# Shaping a nanobody against a Bacteroidales DUF3791 protein

The starting design is a 118-residue nanobody (VHH) directed at a DUF3791 domain-containing protein from Bacteroidales.

Target sequence: MKITKRQLDFIINSDVEELVSMLQKKCQMPLAAAFDHVYNSKTYQSLLNVRTGLYLQSPEYIYPYLKEELKQLDAIGL

Starting binder sequence: QVQLVEYGGGSVQAGGYLRLSCVASGSTSSLLFLGWYRQAPGKERELVASILLGRLIEYADSVKGRFTISRDNAKNTVYLQMNSLKPEDTAVYYCAALERGPNGPEYWGQGTQVTVSS

Predicted structure:
């Protein structure tokens, strides 16, 4: 089953919105910081790469990857 | 697992109308995509109408303004209202779903024939 580029963009944007919301609620992250973290993450790059299939996963599946990146940034002082 | 069953196909004259139903059963809460495809003899299967994430509706250019997709969540049913039917709409119509998850499992109905005569 092929989905259109418009459908793909819609899925990814919906996932980003939910991931930002989860960072705000679960990590107490301000809105601007949450968007910044998502868009600069390796997780987001994987989401854009259709060969990973990550865009097919739920936001709940994706979120732990973002959380781990945040922990790693904290561990190295960034 | 999701099972899809189409209803409502048949024969009509050009300018007529039909309403197709697709009843979904099983674990339907994780469906990303619900839609209708069609395949005419000797042609590839093409998207007709879809609902993505329960929000984004798309139509093939050839059916815009004539066909309407809608959903009844209480009945786990998606509909295709087909108005102003043309002979070129003659095809087998398939209900399709895409599930969120690893490998994005696809589900297809067995199809229902729509025949539009001049």
């Amino acid at each position: 089953m092929k989905i259109t580029k418009r459908q793909l963009d819609f899925i990814i944007n919906s996932d980003v919105e939910e991931l930002v919301s989860m960072l705000q609620k679960k990590c107490q992250m301000p809105l601007a910081a949450a968007f910044d973290h998502v868009y600069n993450s390796k997780t987001y790059q994987s989401l854009l790469n259709v060969r990973t299939g990550l865009y097919l996963q739920s936001p709940e599946y994706i979120y732990p990857y973002l959380k781990e990146e945040l922990k790693q940034l904290d561990a190295i002082g960034l | 697992q999701v099972q899809l069953v189409e209803y409502g196909g048949g024969s009509v004259q050009a300018g007529g109308y039909l309403r197709l139903s697709c009843v979904a059963s099983g674990s339907t809460s994780s469906l990303l995509f619900l839609g209708w495809y069609r395949q005419a003899p000797g042609k590839e299967r093409e998207l007709v109408a879809s609902i993505l994430l329960g929000r984004l509706i798309e139509y093939a250019d050839s059916v815009k303004g004539r066909f309407t997709i809608s959903r009844d969540n209480a009945k786990n049913t998606v509909y295709l209202q087909m108005n102003s039917l043309k002979p070129e709409d003659t095809a087998v119509y398939y209900c399709a779903a895409l599930e969120r998850g690893p490998n994005g499992p696809e589900y297809w109905g067995q199809g229902t024939q729509v025949t539009v005569s001049s």

All structures and binding effects here are computational predictions, with no experimental measurements behind them. Residues are numbered sequentially along each chain, without an antibody numbering scheme.

The binder's CDR2 lies along a target helix. Its L52, L53, R55 and L56, joined by L32 from CDR1, cover a patch formed by target Q7, F10 and I11. Binder S50 hydrogen-bonds to target Q7, while binder E58 forms a salt bridge with target R6 and a hydrogen bond with target T4.

In CDR3, R100 pairs with target D15, and G101 makes a backbone hydrogen bond with target L56. Binder F33, Y37, E106 and W108 surround the target's N-terminal M1.

Each candidate applies its substitutions to the best design so far and is compared with that design.

## 1. What is the verdict on S30R?

Result: Neutral, by prediction. Neither serine nor arginine makes a lasting target contact from this CDR1 position. Arginine offers reach and a positive charge, but finds no steady partner in this candidate. The starting design stays in place.

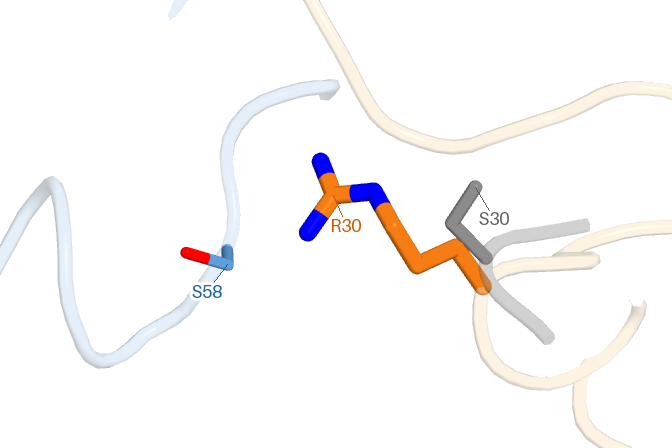
S30R near target S58, with the old side chain in gray, the new one in orange and target residues in blue. The close-ups each come from a single predicted structure, whose polar contacts are dashed; only those that persist from model to model count as bonds in the text.

## 2. Does L52F/L53I weaken the interaction?

Result: Yes, the predicted interaction is far weaker, and the pair is dropped. Both CDR2 leucines rest against target F10 and I11, with L52 also reaching target Q7. After the substitutions, the binder cannot be placed reliably.

Both replacements are hydrophobic, which suggests that shape matters here. Phenylalanine adds a bulky ring and isoleucine branches next to the backbone, and either could spoil the fit.

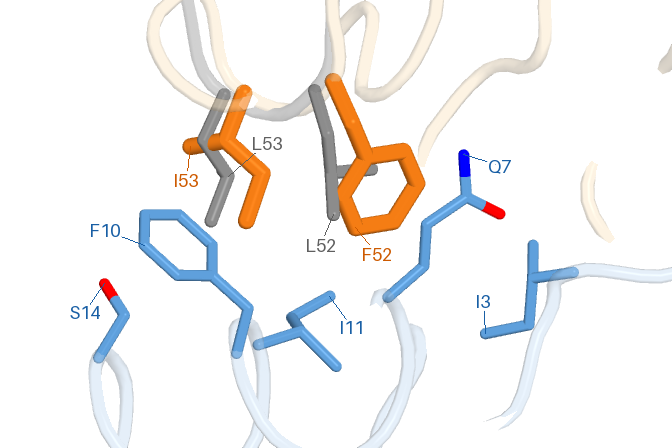
L52F/L53I with target Q7, F10 and I11.

## 3. What happens to binding with F33N/E58Q?

Result: It likely falls sharply, so neither substitution is kept. Binder F33 in CDR1 lies against target M1, and binder E58 in CDR2 engages target T4, R6 and Q7. The candidate has no dependable binding geometry.

Asparagine gives up the aromatic surface that suits methionine, and glutamine gives up the charge that attracts arginine. Either loss could be responsible.

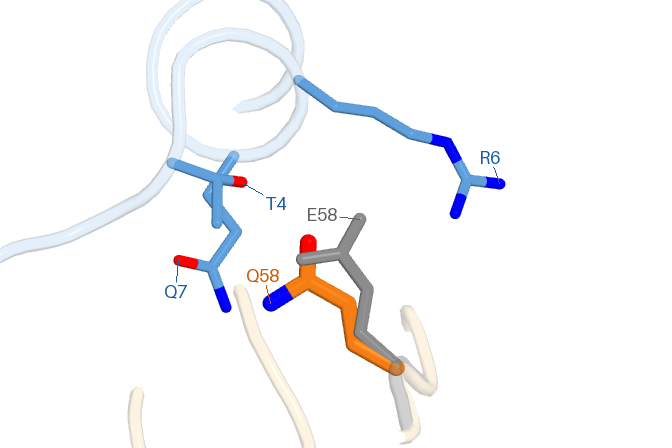
E58Q, overlaid on the earlier design's pose, with target T4, R6 and Q7.

## 4. Does L32M outperform the best design so far?

Result: No, they are predicted to perform alike. Methionine in this CDR1 position touches target I11 just as leucine does. Its flexible, nonpolar chain appears to be an adequate stand-in, and L32 remains.

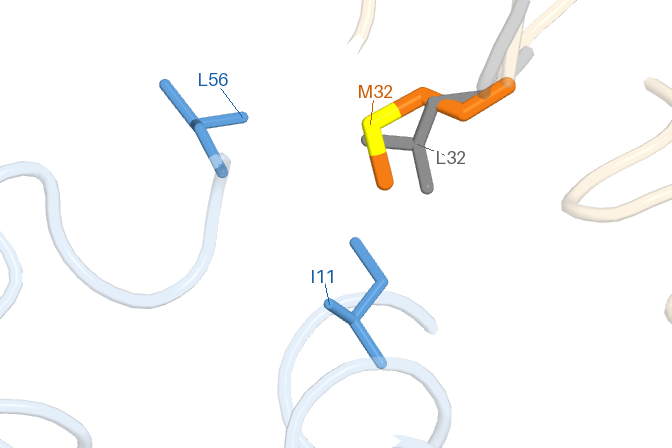
L32M with target I11 and L56.

## 5. If A97Q is introduced, how does binding respond?

Result: Predicted binding increases, and this becomes the best design so far. Position 97, at the base of CDR3, only grazes target M1 as either alanine or glutamine.

Elsewhere, binder S50 loses its hydrogen bond to target Q7, binder L56 leaves that same residue, and binder E58 loses its bond to target T4. The contacts do not explain the gain, though an effect on the CDR3 conformation is possible.

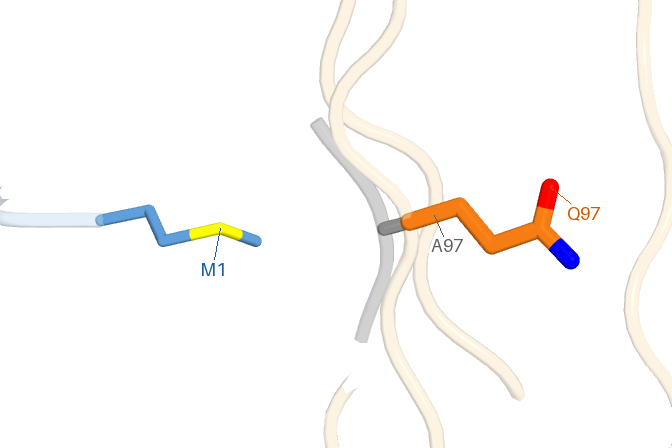
A97Q beside target M1.

## 6. What is the verdict on R55F/G101Y/P102L/E106Q?

Result: Strongly detrimental in the prediction, and the set is discarded. Beforehand, binder R55 leans on target F10. In CDR3, G101 bonds to the backbone of target L56, P102 brushes target Q57, and E106 engages target M1. Afterwards, no reliable arrangement emerges.

Tyrosine might crowd the close backbone approach that glycine allows, but the four substitutions cannot be judged separately.

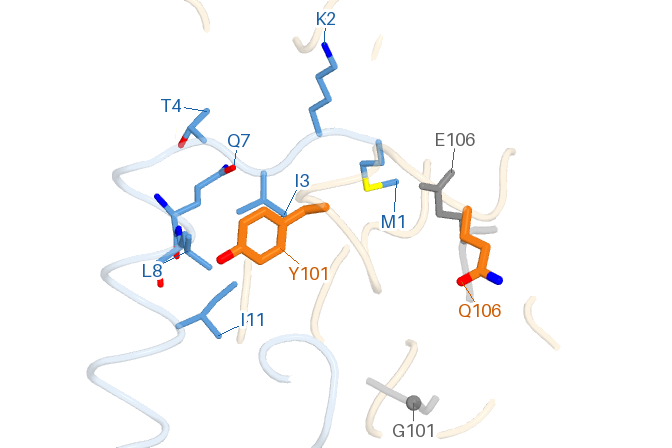
G101Y/E106Q, overlaid on the earlier design's pose, with target residues including M1, Q7 and I11.

## 7. Does L32V/L53T/R55L/E58D weaken the interaction?

Result: Yes, the modelled interaction weakens greatly, and none of these is carried forward. Binder L32, L53 and R55 together cover target F10 and I11, while binder E58 pairs with target R6 and hydrogen-bonds to target Q7. The candidate's position on the target is uncertain.

All four side chains become smaller, and threonine brings a hydroxyl to a nonpolar patch. Thinner coverage of the helix is a plausible cause.

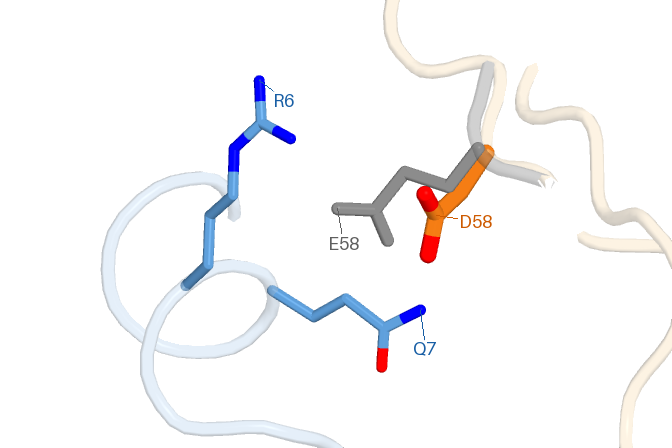
E58D, overlaid on the earlier design's pose, with target R6 and Q7.

## 8. What happens to binding with R55N/P102V?

Result: It likely drops steeply, leaving the best design so far unchanged. Binder R55 lies against target F10, whereas binder P102 hardly meets target Q57. With both replaced, the complex cannot be modelled with confidence.

Arginine's long chain and flat, charged tip suit an aromatic ring, and asparagine offers much less surface. Replacing proline may also alter the CDR3 loop, so the cause remains open.

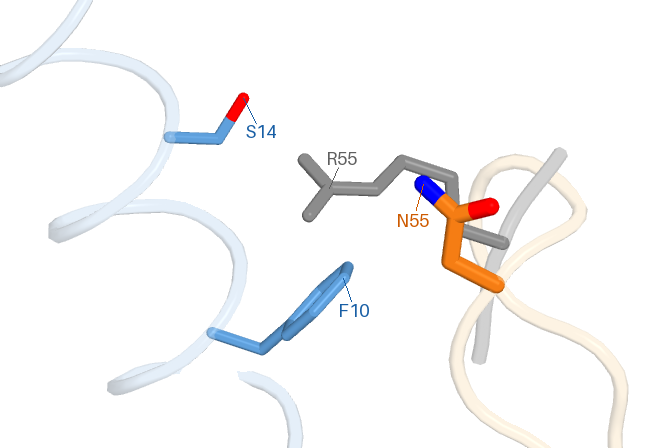
R55N with target F10 and S14.

## 9. Does E58D/P102N outperform the best design so far?

Result: Yes, it is predicted to bind better, and both substitutions are kept. Binder D58 preserves the salt bridge with target R6, although the hydrogen bond to target Q7 goes. Binder N102 hydrogen-bonds to target Q57, which proline only brushed, and binder L56 now rests against target R6.

Either substitution could supply the gain. E58D also appears in candidate 7, so that setback probably owes more to the accompanying substitutions.

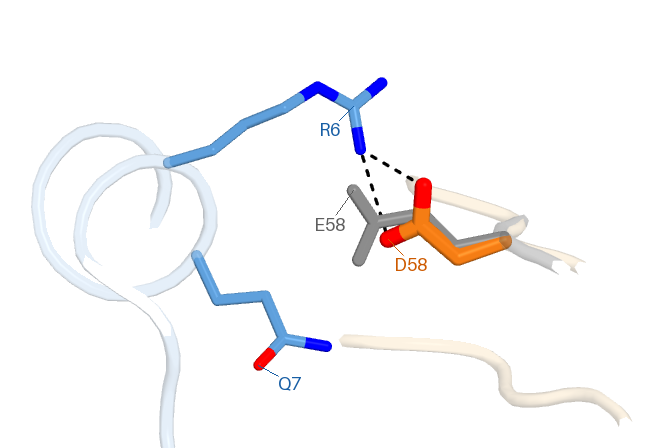
E58D with target R6 and Q7.

## 10. If S30R/L31I/P105Y/E106K is introduced, how does binding respond?

Result: Computed binding increases, and all four enter the best design so far. Binder R30 forms salt bridges with target E18 and E60, where serine had no steady contact. Binder positions 31 and 105 make no lasting contact before or after.

There are losses too. Binder K106 gives up glutamate's contacts with target M1, binder W108 also leaves M1, and binder N102 loses its bond to target Q57.

The new charge pairs are the most visible explanation. Yet S30R alone is neutral in candidate 1, so its reach to these glutamates seems to depend on other substitutions, made here or earlier.

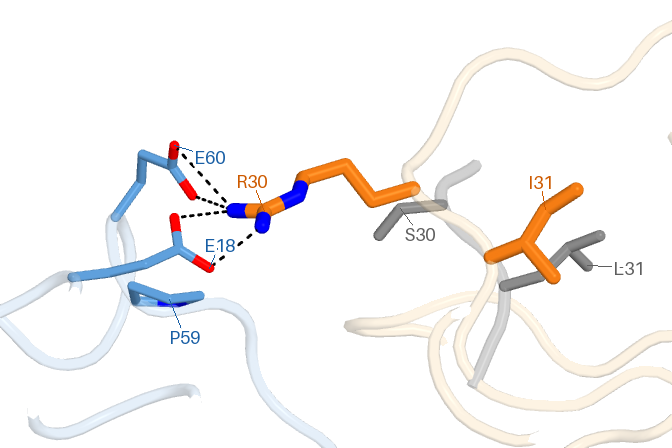
S30R/L31I with target E18, P59 and E60.

## 11. What is the verdict on L56P?

Result: Predicted to be highly detrimental, so leucine stays. Binder L56 in CDR2 sits against target R6 and F10, and with proline there is no trustworthy placement of the binder.

Proline has less nonpolar reach, restricts the backbone and lacks an amide hydrogen. It may both remove the packing and distort CDR2.

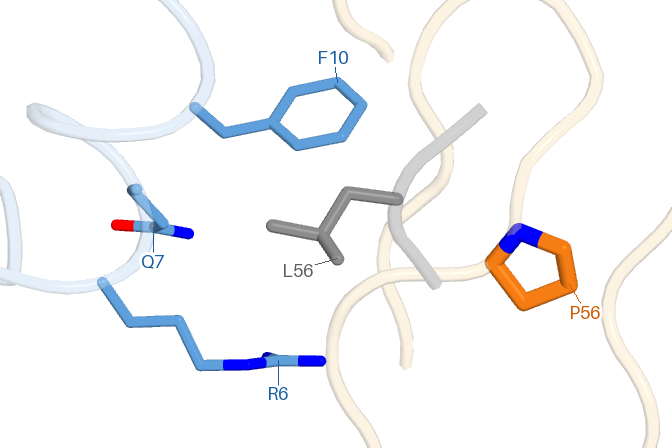
L56P, overlaid on the earlier design's pose, with target R6, Q7 and F10.

## 12. Does L53V/G104I weaken the interaction?

Result: Yes, the predicted weakening is large, and the candidate is set aside. Binder L53 covers target F10 and I11, while G104 in CDR3 lightly touches target M1 and L56. The altered binder finds no convincing pose.

Valine may be too short to span the helical patch, and isoleucine may crowd a spot that suits glycine. Their effects are not separated.

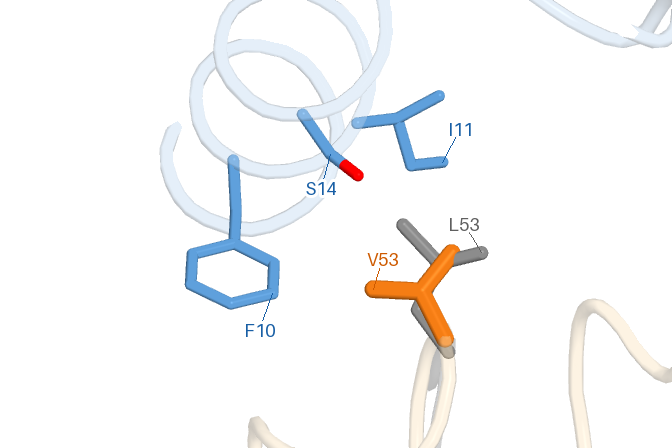
L53V with target F10, I11 and S14.

## 13. What happens to binding with R30L/S50L/D58I/G104S?

Result: It likely goes down a long way, and these substitutions are not retained. Binder R30 pairs with target E18 and E60, and binder D58 with target R6. Binder S50 and G104 make only glancing contacts. The candidate's binding geometry is unresolved.

Leucine and isoleucine cannot form salt bridges, so losing the charges at positions 30 and 58 is a reasonable suspect. Added bulk at the other two positions could contribute.

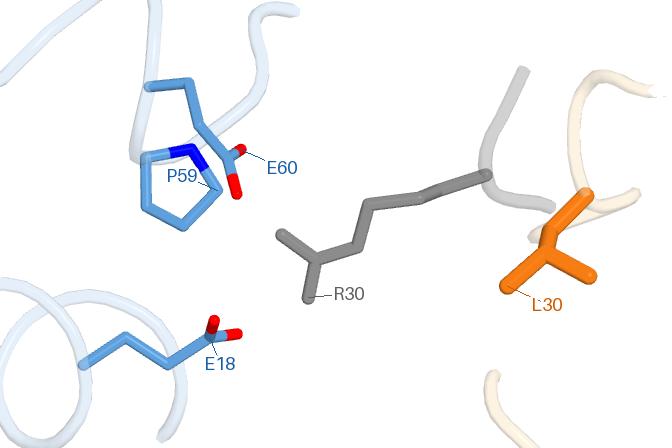
R30L, overlaid on the earlier design's pose, with target E18, P59 and E60.

## 14. Does D58L outperform the best design so far?

Result: No, it underperforms in the prediction, and aspartate stays. The salt bridge with target R6 disappears, leaving leucine only skimming target R6 and Q7. Binder L56 also loses its contact with R6.

This lone substitution supports the value of an acid here, which may also hold the target's arginine against binder L56.

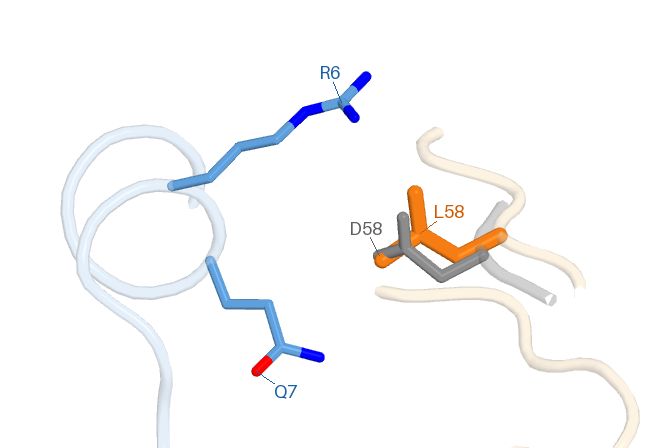
D58L with target R6 and Q7.

## 15. If L53I/R55S is introduced, how does binding respond?

Result: Predicted binding decreases markedly, and the pair is dropped. Binder I53 keeps leucine's contact with target I11 but loses target F10. Binder S55 still touches F10, though with a much smaller side chain than arginine.

Poorer coverage of that ring is a likely explanation, with neither substitution singled out.

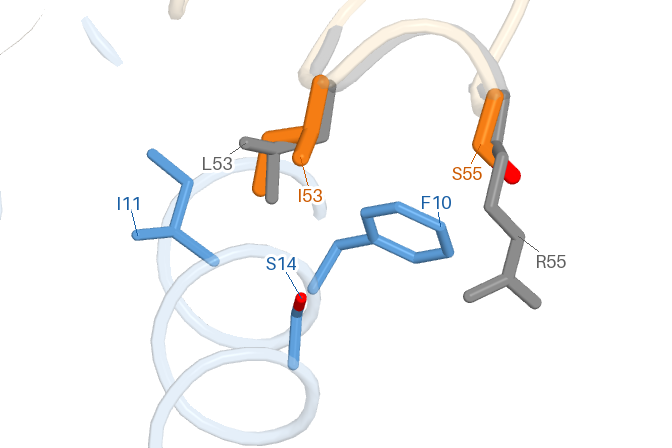
L53I/R55S with target F10, I11 and S14.

## 16. What is the verdict on L32I?

Result: Severely detrimental, by prediction, so L32 is retained. Leucine here touches target I11 and L56, whereas isoleucine holds no steady contact. Binder R30 also loses both salt bridges, and binder R100 loses a hydrogen bond to the backbone of target Y55.

Methionine is tolerated in candidate 4, so branching next to the backbone may be the difficulty. It could shift CDR1 and unsettle nearby contacts.

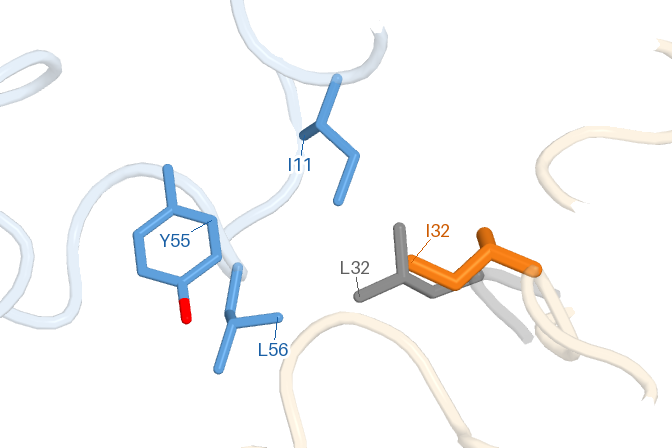
L32I with target I11, Y55 and L56.

## 17. Does L52I weaken the interaction?

Result: No, the predicted interaction is essentially unaffected. Isoleucine keeps leucine's contacts with target Q7, F10 and I11. This CDR2 position apparently has room for the swap that fares poorly at binder position 32. With no clear gain, L52 remains.

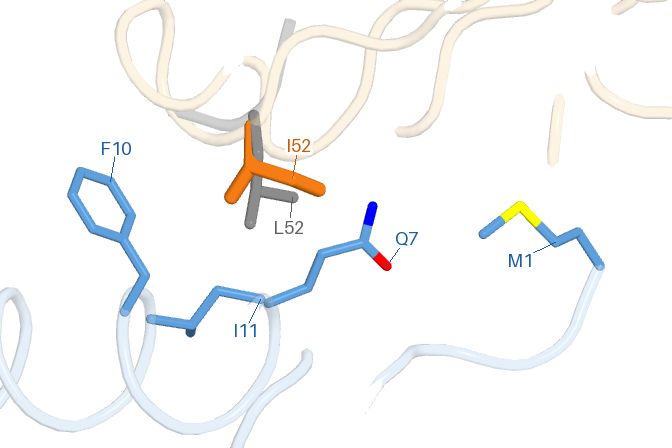
L52I with target M1, Q7, F10 and I11.

## Which design comes out best?

Candidate 10 is the overall best, carrying S30R/L31I/E58D/A97Q/P102N/P105Y/E106K. It is predicted to bind far better than the starting design, and its interface is modelled with confidence.

Final binder sequence: QVQLVEYGGGSVQAGGYLRLSCVASGSTSRILFLGWYRQAPGKERELVASILLGRLIDYADSVKGRFTISRDNAKNTVYLQMNSLKPEDTAVYYCAQLERGNNGYKYWGQGTQVTVSS

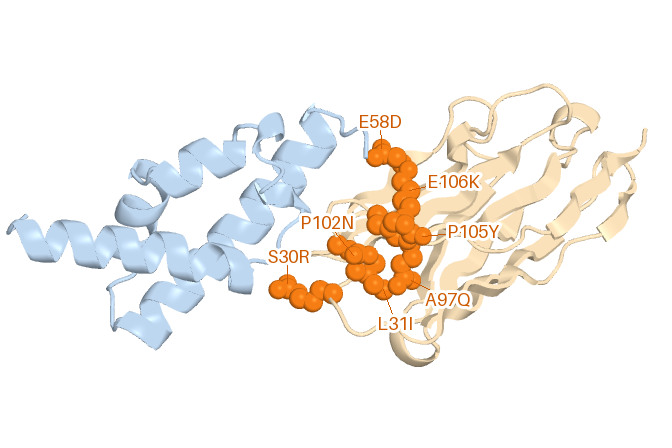
The whole final complex, with the target in pale blue, the binder in pale orange and side chains that differ from the start as orange spheres.

## What does this target want from a binder?

The predictions favor closely fitted nonpolar cover over target F10 and I11, supplied by binder leucines 32, 52, 53 and 56 and the long side chain of R55. Methionine is tolerated at 32 and isoleucine at 52. Every candidate altering binder L53 or R55 fares much worse, although each carries other substitutions too.

Around that core, they favor complementary charges: an acid at binder 58 for target R6, and arginine at binder 30 when it can reach target E18 and E60. The best design also keeps binder R100 against target D15, G101 against the backbone of target L56, and F33 and L98 against target M1, though these contacts are not tested individually. Glutamine at binder 97 is favored without an evident contact to explain it.

The predictions argue against isoleucine at binder 32, proline at binder 56 and a hydrophobic replacement for the acid at binder 58. More tentatively, they discourage shrinking the side chains over target F10 or adding bulk at the CDR3 glycines 101 and 104.